Designing a Minibinder Against a Clostridioides difficile Substrate-Binding Protein

The target is an ABC transporter substrate-binding protein from Clostridioides difficile, and the starting design is a helical minibinder of 69 residues. Every structure and binding effect here is computed, not measured.

Target sequence: MDKFIAAFYDKEDMATSELNKTAQKVEEVSKKIKNKAKPKVVWASVYEGSAYIAPKDSYVDNMIKMAGGINACASIDSNEGRVSIEQLHEVAKDADIFVYSSSSDYAPNLDSIKSSAPVLADLDVVKNGNLWVFAPDYYQSVDKTDELIVDLVEMFHPGTTGEKIKHYINYDK

Starting design: SKEEKKEIRQEVIDIIFKVKFSGSRDETTEALIKFEEIYKKIKDDNDEESIKIRKEIERFQKEGNAFLQ

Structure prediction before any mutation:
């Protein structure tokens, strides 16, 4: 268990103190959401006619679960995470939250996403303003898993953390 | 060949997304090395697929290097 967490941060002797703080912060947040309803979350993007989803047991799947969500795409049998747009649409029509897995540098507004993936425009989750993209610093923040997870807790369960979401941007409306 | 370029492009795209969902530094490093070799082979090619492959690799190099730092 300790080697797994240390390998995630790429520094084994970084140290037990910092790893303990990260695990403790995530555990504290997890207690706050223990009895809350779990939203269905789609974490995906569309590129060149295919959909790319967060597979079961991936790093992303684990973050969704830790933040108290359900990975809507975990039920799709995919070896490589590439699925048809029709498969994505089928699971996304019942989703409560859509995390579009691209940064605002490459998906700068909702219209750009609708242009790239017109099928997404008719989803309730998009119409209701529950679509999110990555902030520009997302990939620089992957070493800070606690911050990414705390942001997801607030996204999935608004009002829980008392903190602003730092690494995701909501494209409402 | 045109079909060979399309196959290379799909492999590049699939690797990019696989790496992004895995969060693995080792896989990111392997992808960066592989993509640099592909980039070198096509750096002077001006067909549509080669231009797209280079742009996709360039984006991944920016994001992957940020992740490794």
């Amino acid at each position: 268990m300790d080697k797994f967490i240390a390998a995630f941060y790429d520094k084994e002797d970084m140290a037990t103190s910092e790893l303990n703080k990260t695990a403790q912060k995530v555990e504290e947040v997890s207690k706050k959401i223990k009895n809350k309803a779990k939203p269905k979350v789609v974490w995906a993007s569309v590129y060149e006619g295919s959909a790319y989803i967060a597979p079961k047991d991936s790093y992303v799947d684990n973050m969704i679960k830790m933040a108290g969500g359900i990975n809507a795409c975990a039920s799709i049998d995919s070896n490589e995470g590439r699925v048809s747009i029709e498969q994505l649409h089928e699971v996304a029509k019942d989703a409560d939250i859509f995390v579009y897995s691209s940064s605002s540098d490459y998906a700068p507004n909702l219209d750009s996403i609708k242009s790239s993936a017109p099928v997404l425009a008719d989803l309730d989750v998009v119409k209701n303003g529950n679509l999110w993209v990555f902030a520009p610093d997302y990939y620089q923040s992957v070493d800070k898993t606690d911050e990414l997870i705390v942001d997801l807790v607030e996204m999935f369960h608004p009002g829980t953390t008392g903190e602003k979401i730092k690494h995701y941007i909501n494209y409402d409306k | 060949s045109k079909e060979e370029k399309k196959e290379i492009r799909q492999e590049v795209i699939d690797i990019i997304f696989k790496v992004k969902f895995s969060g693995s530094r080792d896989e990111t490093t392997e992808a960066l090395i592989k993509f640099e070799e592909i980039y070198k082979k096509i750096k002077d090619d001006n067909d549509e697929e080669s231009i797209k492959i280079r742009k996709e690799i360039e984006r991944f190099q920016k994001e992957g290097n940020a992740f490794l730092q």

Residues belong to the binder unless marked as the target's. On helix 1, Ile13 and Phe17 lie against target Tyr47 and Tyr52, while Phe21 nestles among target Trp43, Tyr52, Ile53, Ala54, Pro55 and Val60. Arg9 and Asp14 form salt bridges with target Glu48 and Arg82, respectively. Helix 2 reaches target Asp10 through Arg25, and helix 3 runs past target Tyr47, Tyr106, Tyr139 and Val142. Each step alters the current lead, the best design so far, and is judged against it.

Problem 1. If I introduce Gln10Lys/Phe67Arg, does binding go down?

Solution. Yes, it is predicted to drop. On helix 1, Gln10 hydrogen-bonds to target Tyr52 and rests against target Arg82, whereas lysine makes no lasting contact, perhaps repelled by that arginine. On helix 3, Arg67 meets target Tyr139 in place of phenylalanine's hydrophobic contact with target Val142, and the binder shifts. The starting design remains the current lead.

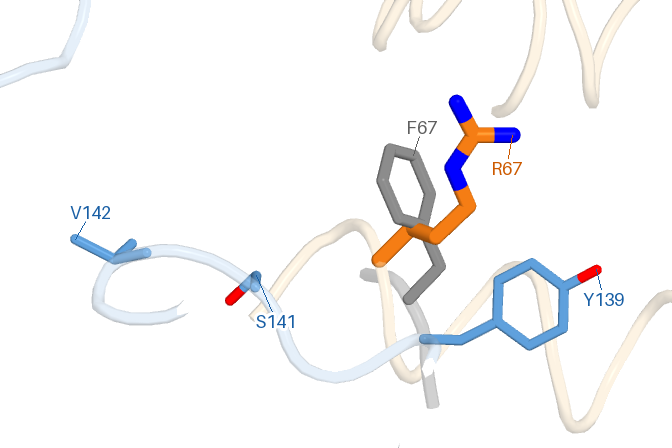
Phe67Arg near target Tyr139 and Val142, with the old side chain gray, the new one orange and target residues blue. In every panel, a dashed line is a polar contact in that particular model; the text follows the consensus of the predictions, so the two can differ.

Problem 2. Does the Phe21Thr/Glu63Val variant hold on to the target more tightly?

Solution. Seemingly not; its modelled grip loosens. Thr21 hydrogen-bonds to target Trp43 and Ser101 but gives up most of the ring's packing, which probably outweighs those bonds. Val63, on helix 3, still touches target Tyr139. Lys20 and Ser22 gain contacts while Arg9, Ile13 and Glu56 lose some. Neither change is kept.

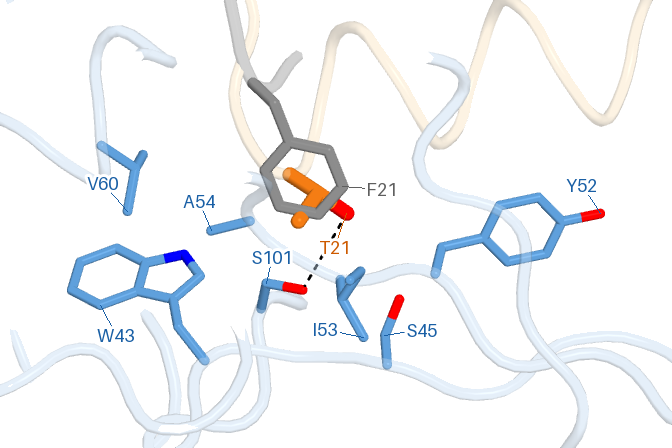
Phe21Thr among target Trp43, Tyr52, Ile53, Val60 and Ser101.

Problem 3. Gain, loss or no change from Asp14Glu/Glu63Tyr?

Solution. A large predicted loss. The variant cannot be placed reliably on the target, so its contacts are unknown. Asp14 bonds to both target Tyr52 and Arg82, and glutamate may be too long to do the same. The bulky Tyr63, replacing a contact with target Tyr139, could equally be responsible. The current lead stands.

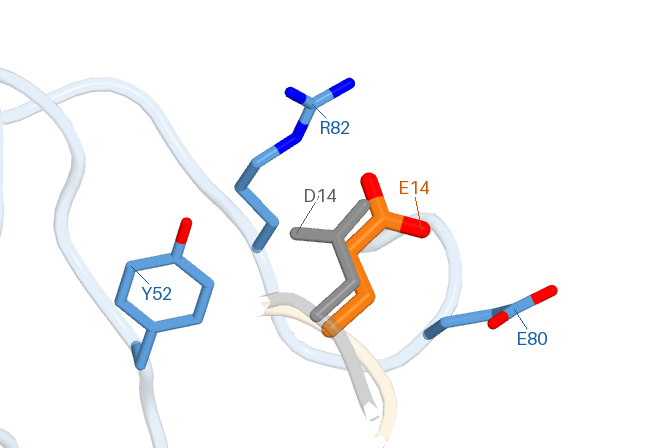
Asp14Glu beside target Tyr52, Glu80 and Arg82.

Problem 4. Does Phe17Leu/Glu56Phe cost us anything in binding to the target?

Solution. Yes, much of the predicted binding is lost, and no dependable arrangement emerges. Leucine removes the ring that lies against target Tyr47 and Tyr52, while phenylalanine cannot reproduce the hydrogen bond from Glu56, on helix 3, to target Tyr47. Both changes are discarded.

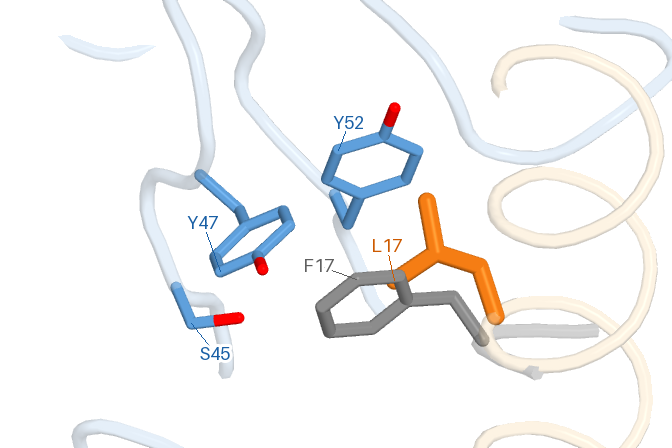
Phe17Leu, overlaid on the earlier design's pose, with target Ser45, Tyr47 and Tyr52.

Problem 5. Would the Arg9Lys/Phe17Tyr variant be a stronger or a weaker candidate for binding the target?

Solution. Much stronger, the prediction suggests. Lys9 preserves the salt bridge to target Glu48 and now leans on target Tyr47. Tyr17 leaves that residue but stays against target Tyr52 and hydrogen-bonds to target Ser45, so its added hydroxyl plausibly suits this partly polar spot.

Elsewhere, Lys18 reaches target Glu80 and Lys52 pairs with target Glu48, although Glu49 comes close to that same negative charge and Glu56 loses its hydrogen bond. The credit cannot be divided between the changes, and both enter the current lead.

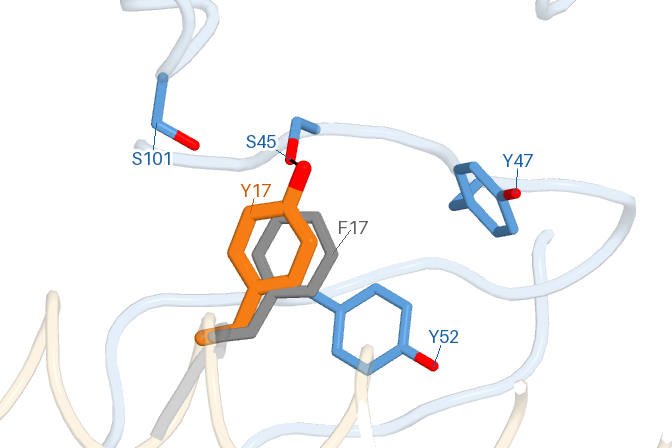
Phe17Tyr with target Ser45, Tyr47, Tyr52 and Ser101.

Problem 6. If I introduce Lys20His/Ser24Asp, does binding go down?

Solution. No, it holds about steady in the model. On helix 1, His20 trades lysine's contact with target Tyr139 for a hydrogen bond to target Trp43 and packing against target Ser101 and Phe134, apparently an even exchange. Loop position 24 has no stable partner either way. The current lead is retained.

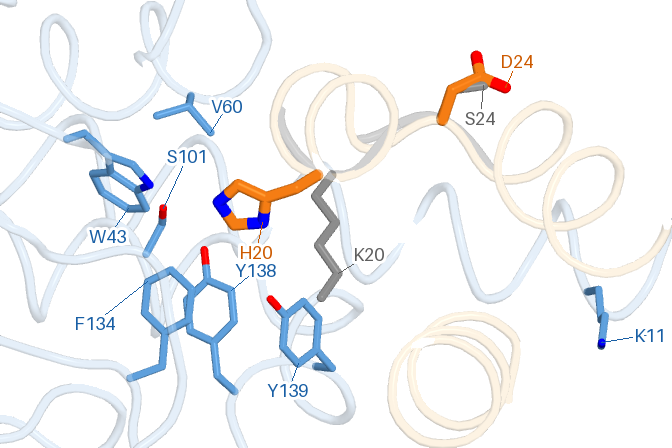
Lys20His and Ser24Asp near target Trp43, Ser101, Phe134 and Tyr139.

Problem 7. Does the Lys52Asp/Phe67Leu variant hold on to the target more tightly?

Solution. Seemingly not; its computed grip loosens sharply. On helix 3, Asp52 turns a salt bridge with target Glu48 into a meeting of like charges, a likely penalty. Leu67 touches target Val142 but lacks the backbone hydrogen bond that Phe67 now makes with target Tyr139. Lys18 also leaves target Glu80. The pair is dropped.

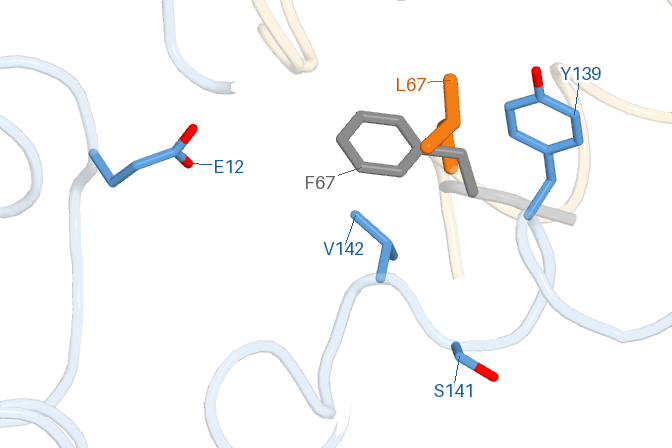
Phe67Leu beside target Tyr139, Ser141 and Val142.

Problem 8. Gain, loss or no change from Arg25Lys/Glu56Arg?

Solution. A steep predicted loss, with the binder's position left uncertain. In the current lead, Arg25 forms a salt bridge with target Asp13, and Glu56 rests on target Tyr47. Lysine keeps the charge but loses arginine's broad bonding group, while Arg56 reverses a charge. Either could matter, and neither is kept.

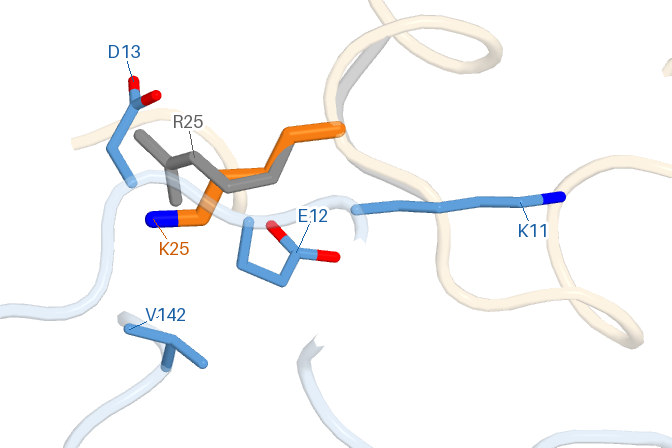
Arg25Lys, overlaid on the earlier design's pose, near target Glu12 and Asp13.

Problem 9. Does Gln10Asp/Glu27Ile cost us anything in binding to the target?

Solution. Yes, modelled binding falls heavily, and no trustworthy complex results. Aspartate may be too short to preserve Gln10's hydrogen bond to target Tyr52. Glu27, on helix 2, has no regular target partner, though replacing it could affect the binder's own fold. The current lead stays.

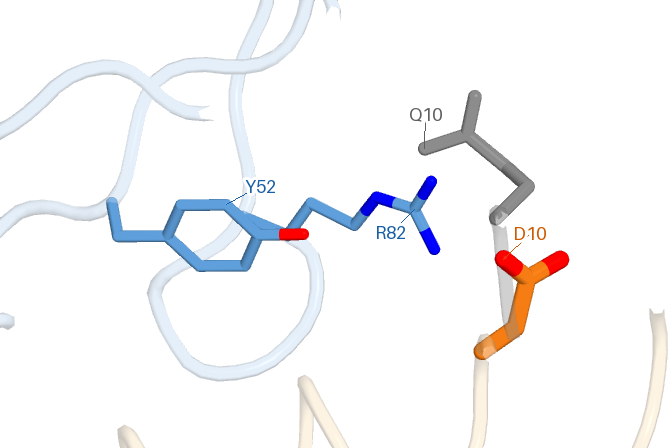
Gln10Asp beside target Tyr52 and Arg82.

Problem 10. Would the Gln10Glu/Arg59Asn variant be a stronger or a weaker candidate for binding the target?

Solution. Far weaker by prediction, with no clear placement. Glutamate matches glutamine's length but swaps its amide for a charge beside target Tyr52. On helix 3, Arg59 hydrogen-bonds to target Ser102 and lies against target Tyr106, a reach asparagine probably lacks. Both changes are set aside.

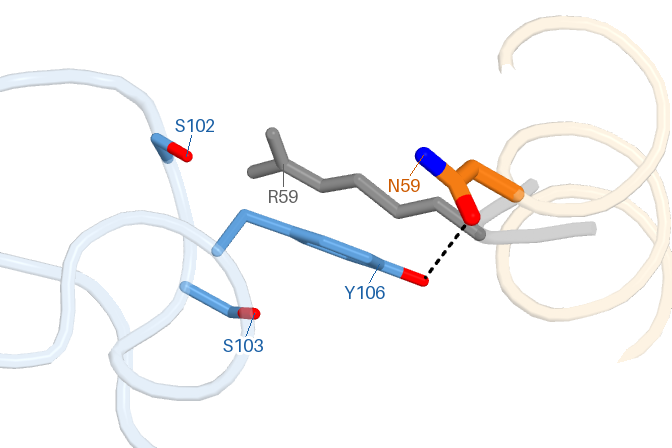
Arg59Asn near target Ser102, Ser103 and Tyr106.

Problem 11. If I introduce Arg25His/Lys52Leu, does binding go down?

Solution. Yes, it is expected to drop sharply, and the model finds no convincing fit. Largely neutral histidine and hydrophobic leucine replace the positive partners of target Asp13 and Glu48, respectively, which plausibly forfeits both salt bridges. The current lead is unchanged.

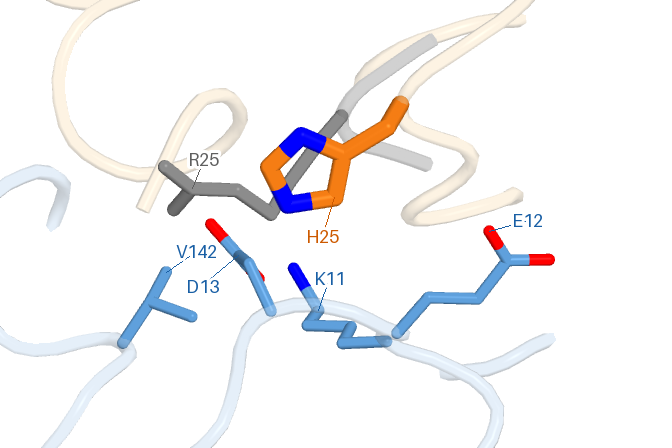
Arg25His near target Lys11, Glu12 and Asp13.

Problem 12. Does the Ile13Trp/Asp14Trp variant hold on to the target more tightly?

Solution. Seemingly not; its predicted grip is far looser and its placement unresolved. Adjacent tryptophans may crowd target Tyr47 and Tyr52, where Ile13 fits, and Trp14 cannot supply aspartate's salt bridge to target Arg82. Neither is carried forward.

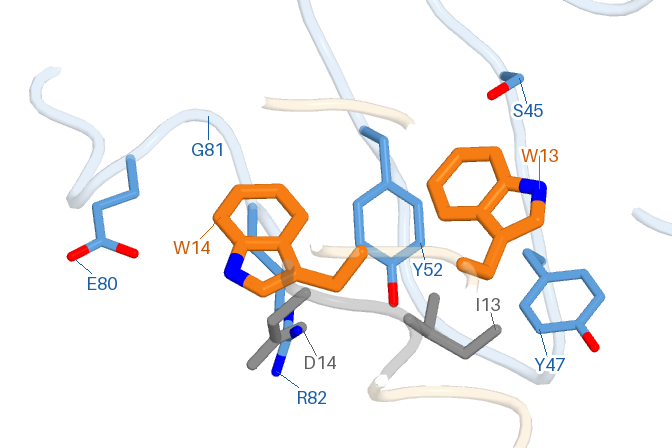
Ile13Trp and Asp14Trp with target Tyr47, Tyr52 and Arg82.

Problem 13. Gain, loss or no change from Tyr17Leu/Lys20Val?

Solution. A large computed loss, without a credible bound structure. Leu17 has neither the ring that meets target Tyr52 nor the hydroxyl for target Ser45. Valine is much shorter than the lysine touching target Tyr139 and less suited to a helix. The current lead stands.

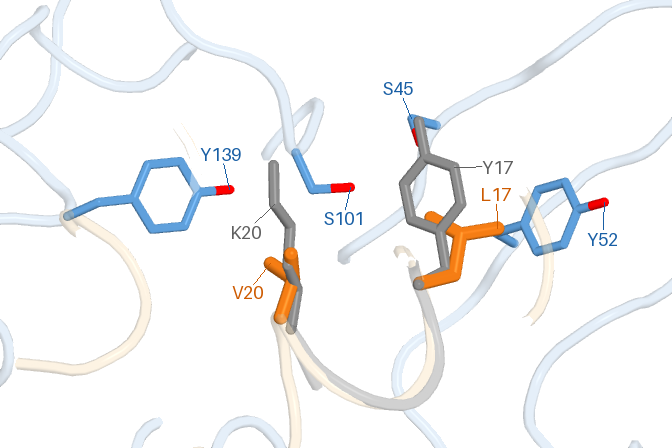
Tyr17Leu and Lys20Val, overlaid on the earlier design's pose, with target Ser45, Tyr52 and Tyr139.

Problem 14. Does Phe21Trp/Phe67Leu cost us anything in binding to the target?

Solution. Yes, a great deal, as predicted. Trp21 still touches target Tyr52, Ile53, Ala54 and Pro55, but a hydrogen bond to target Ile53's backbone replaces the backbone bond to target Tyr59. Leu67 lies against target Tyr139 and Val142, again without Phe67's backbone bond. Lys9, Asp14 and Tyr17 each lose some packing, so the larger ring may unsettle helix 1. The pair is discarded.

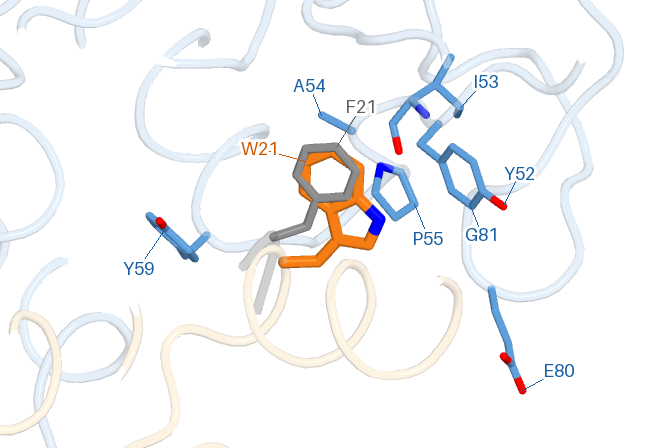
Phe21Trp among target Tyr52, Ile53, Ala54, Pro55 and Tyr59.

Problem 15. Would the Lys9Ala/Ser24Tyr variant be a stronger or a weaker candidate for binding the target?

Solution. Much weaker, the model suggests, and where it sits is doubtful. Alanine lacks lysine's charge for target Glu48 and its reach toward target Tyr47. Tyr24 also adds bulk to the loop where serine has no lasting target contact. Neither change stays.

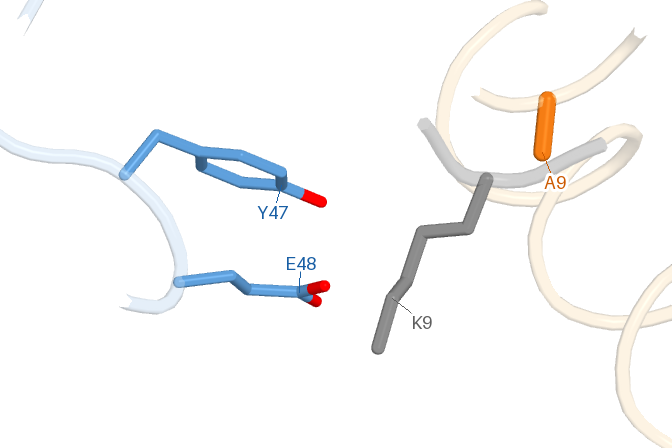
Lys9Ala beside target Tyr47 and Glu48.

Problem 16. If I introduce Ile13Trp/Tyr17Met, does binding go down?

Solution. Yes, predicted binding drops steeply. Trp13 keeps isoleucine's partners, target Tyr47 and Tyr52, while Met17 touches target Tyr52 but abandons target Ser45. Glu56 regains its hydrogen bond to target Tyr47, and Lys18 loses target Glu80. The missing hydroxyl may contribute, as may tryptophan's bulk. The current lead holds.

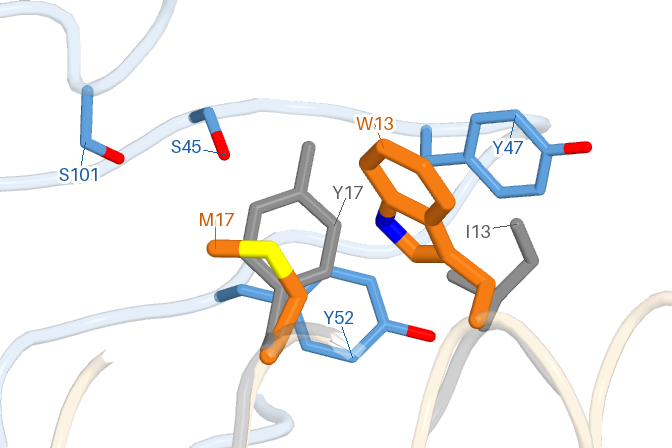
Ile13Trp and Tyr17Met with target Ser45, Tyr47 and Tyr52.

Problem 17. Does the Asp26Glu/Glu63Phe variant hold on to the target more tightly?

Solution. Seemingly not; its modelled grip loosens greatly. On helix 2, Glu26 just grazes target Asp10, where Asp26 has no steady partner. Phe63 rests on target Tyr139 as glutamate does. These contacts do not explain so large a fall. Both changes are dropped.

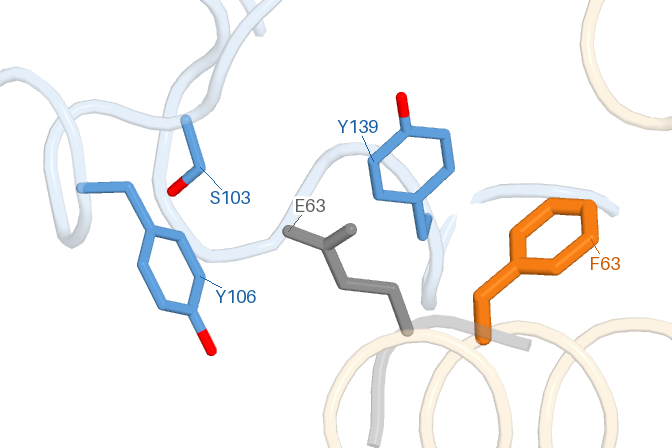
Glu63Phe near target Ser103, Tyr106 and Tyr139.

Problem 18. Gain, loss or no change from Ile13Met/Gly23Met?

Solution. A predicted gain. Met13 keeps target Tyr47 but lets go of target Tyr52. In the loop, Gly23 only brushes target Tyr59, whereas Met23 settles against it, and Phe21 adds a backbone hydrogen bond to target Val60. Hydrophobic packing where there was no side chain is a plausible benefit, though neither change is tested alone. Both join the current lead.

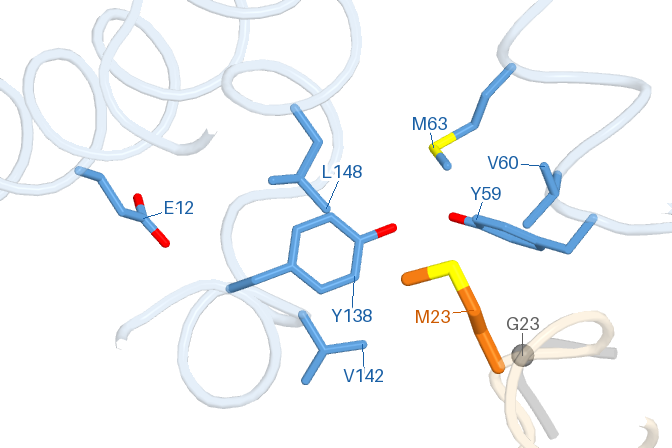
Gly23Met among target Tyr59, Val60, Met63 and Tyr138.

The best design overall is therefore Arg9Lys/Ile13Met/Phe17Tyr/Gly23Met. It is predicted to bind far better than the start, with a confidently modelled interface.

Final design: SKEEKKEIKQEVMDIIYKVKFSMSRDETTEALIKFEEIYKKIKDDNDEESIKIRKEIERFQKEGNAFLQ

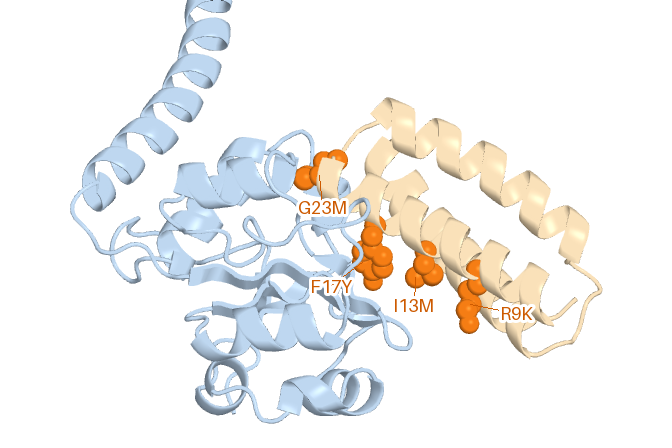
The final complex, with the target pale blue, the binder pale orange and side chains that differ from the start as orange spheres.

Since every step pairs two changes, the preferences of individual positions are inferences. The predictions favor an interface carried by helix 1: Met13 against target Tyr47, Tyr17 offering a ring to target Tyr52 and a hydroxyl to target Ser45, and Phe21 packed among target Trp43 and Tyr52 through Pro55. Just beyond, they favor a flexible hydrophobic side chain at position 23 against target Tyr59.

Around this core, they favor lysines at 9 and 52 for target Glu48 and at 18 for target Glu80, with Gln10 and Asp14 meeting target Tyr52 and Arg82. Arg25 is best left in place. On helix 3, they favor keeping Glu56 on target Tyr47, Arg59 at target Ser102 and Tyr106, and Glu63 and Phe67 by target Tyr139. Histidine at 20 and aspartate at 24 appear tolerated together.

The predictions discourage tryptophan at 13, 14 or 21, losing the ring at 17, 21 or 67, charged replacements for Gln10, hydrophobic or aromatic replacements for Glu63, and removing the positive charges that face target Glu48.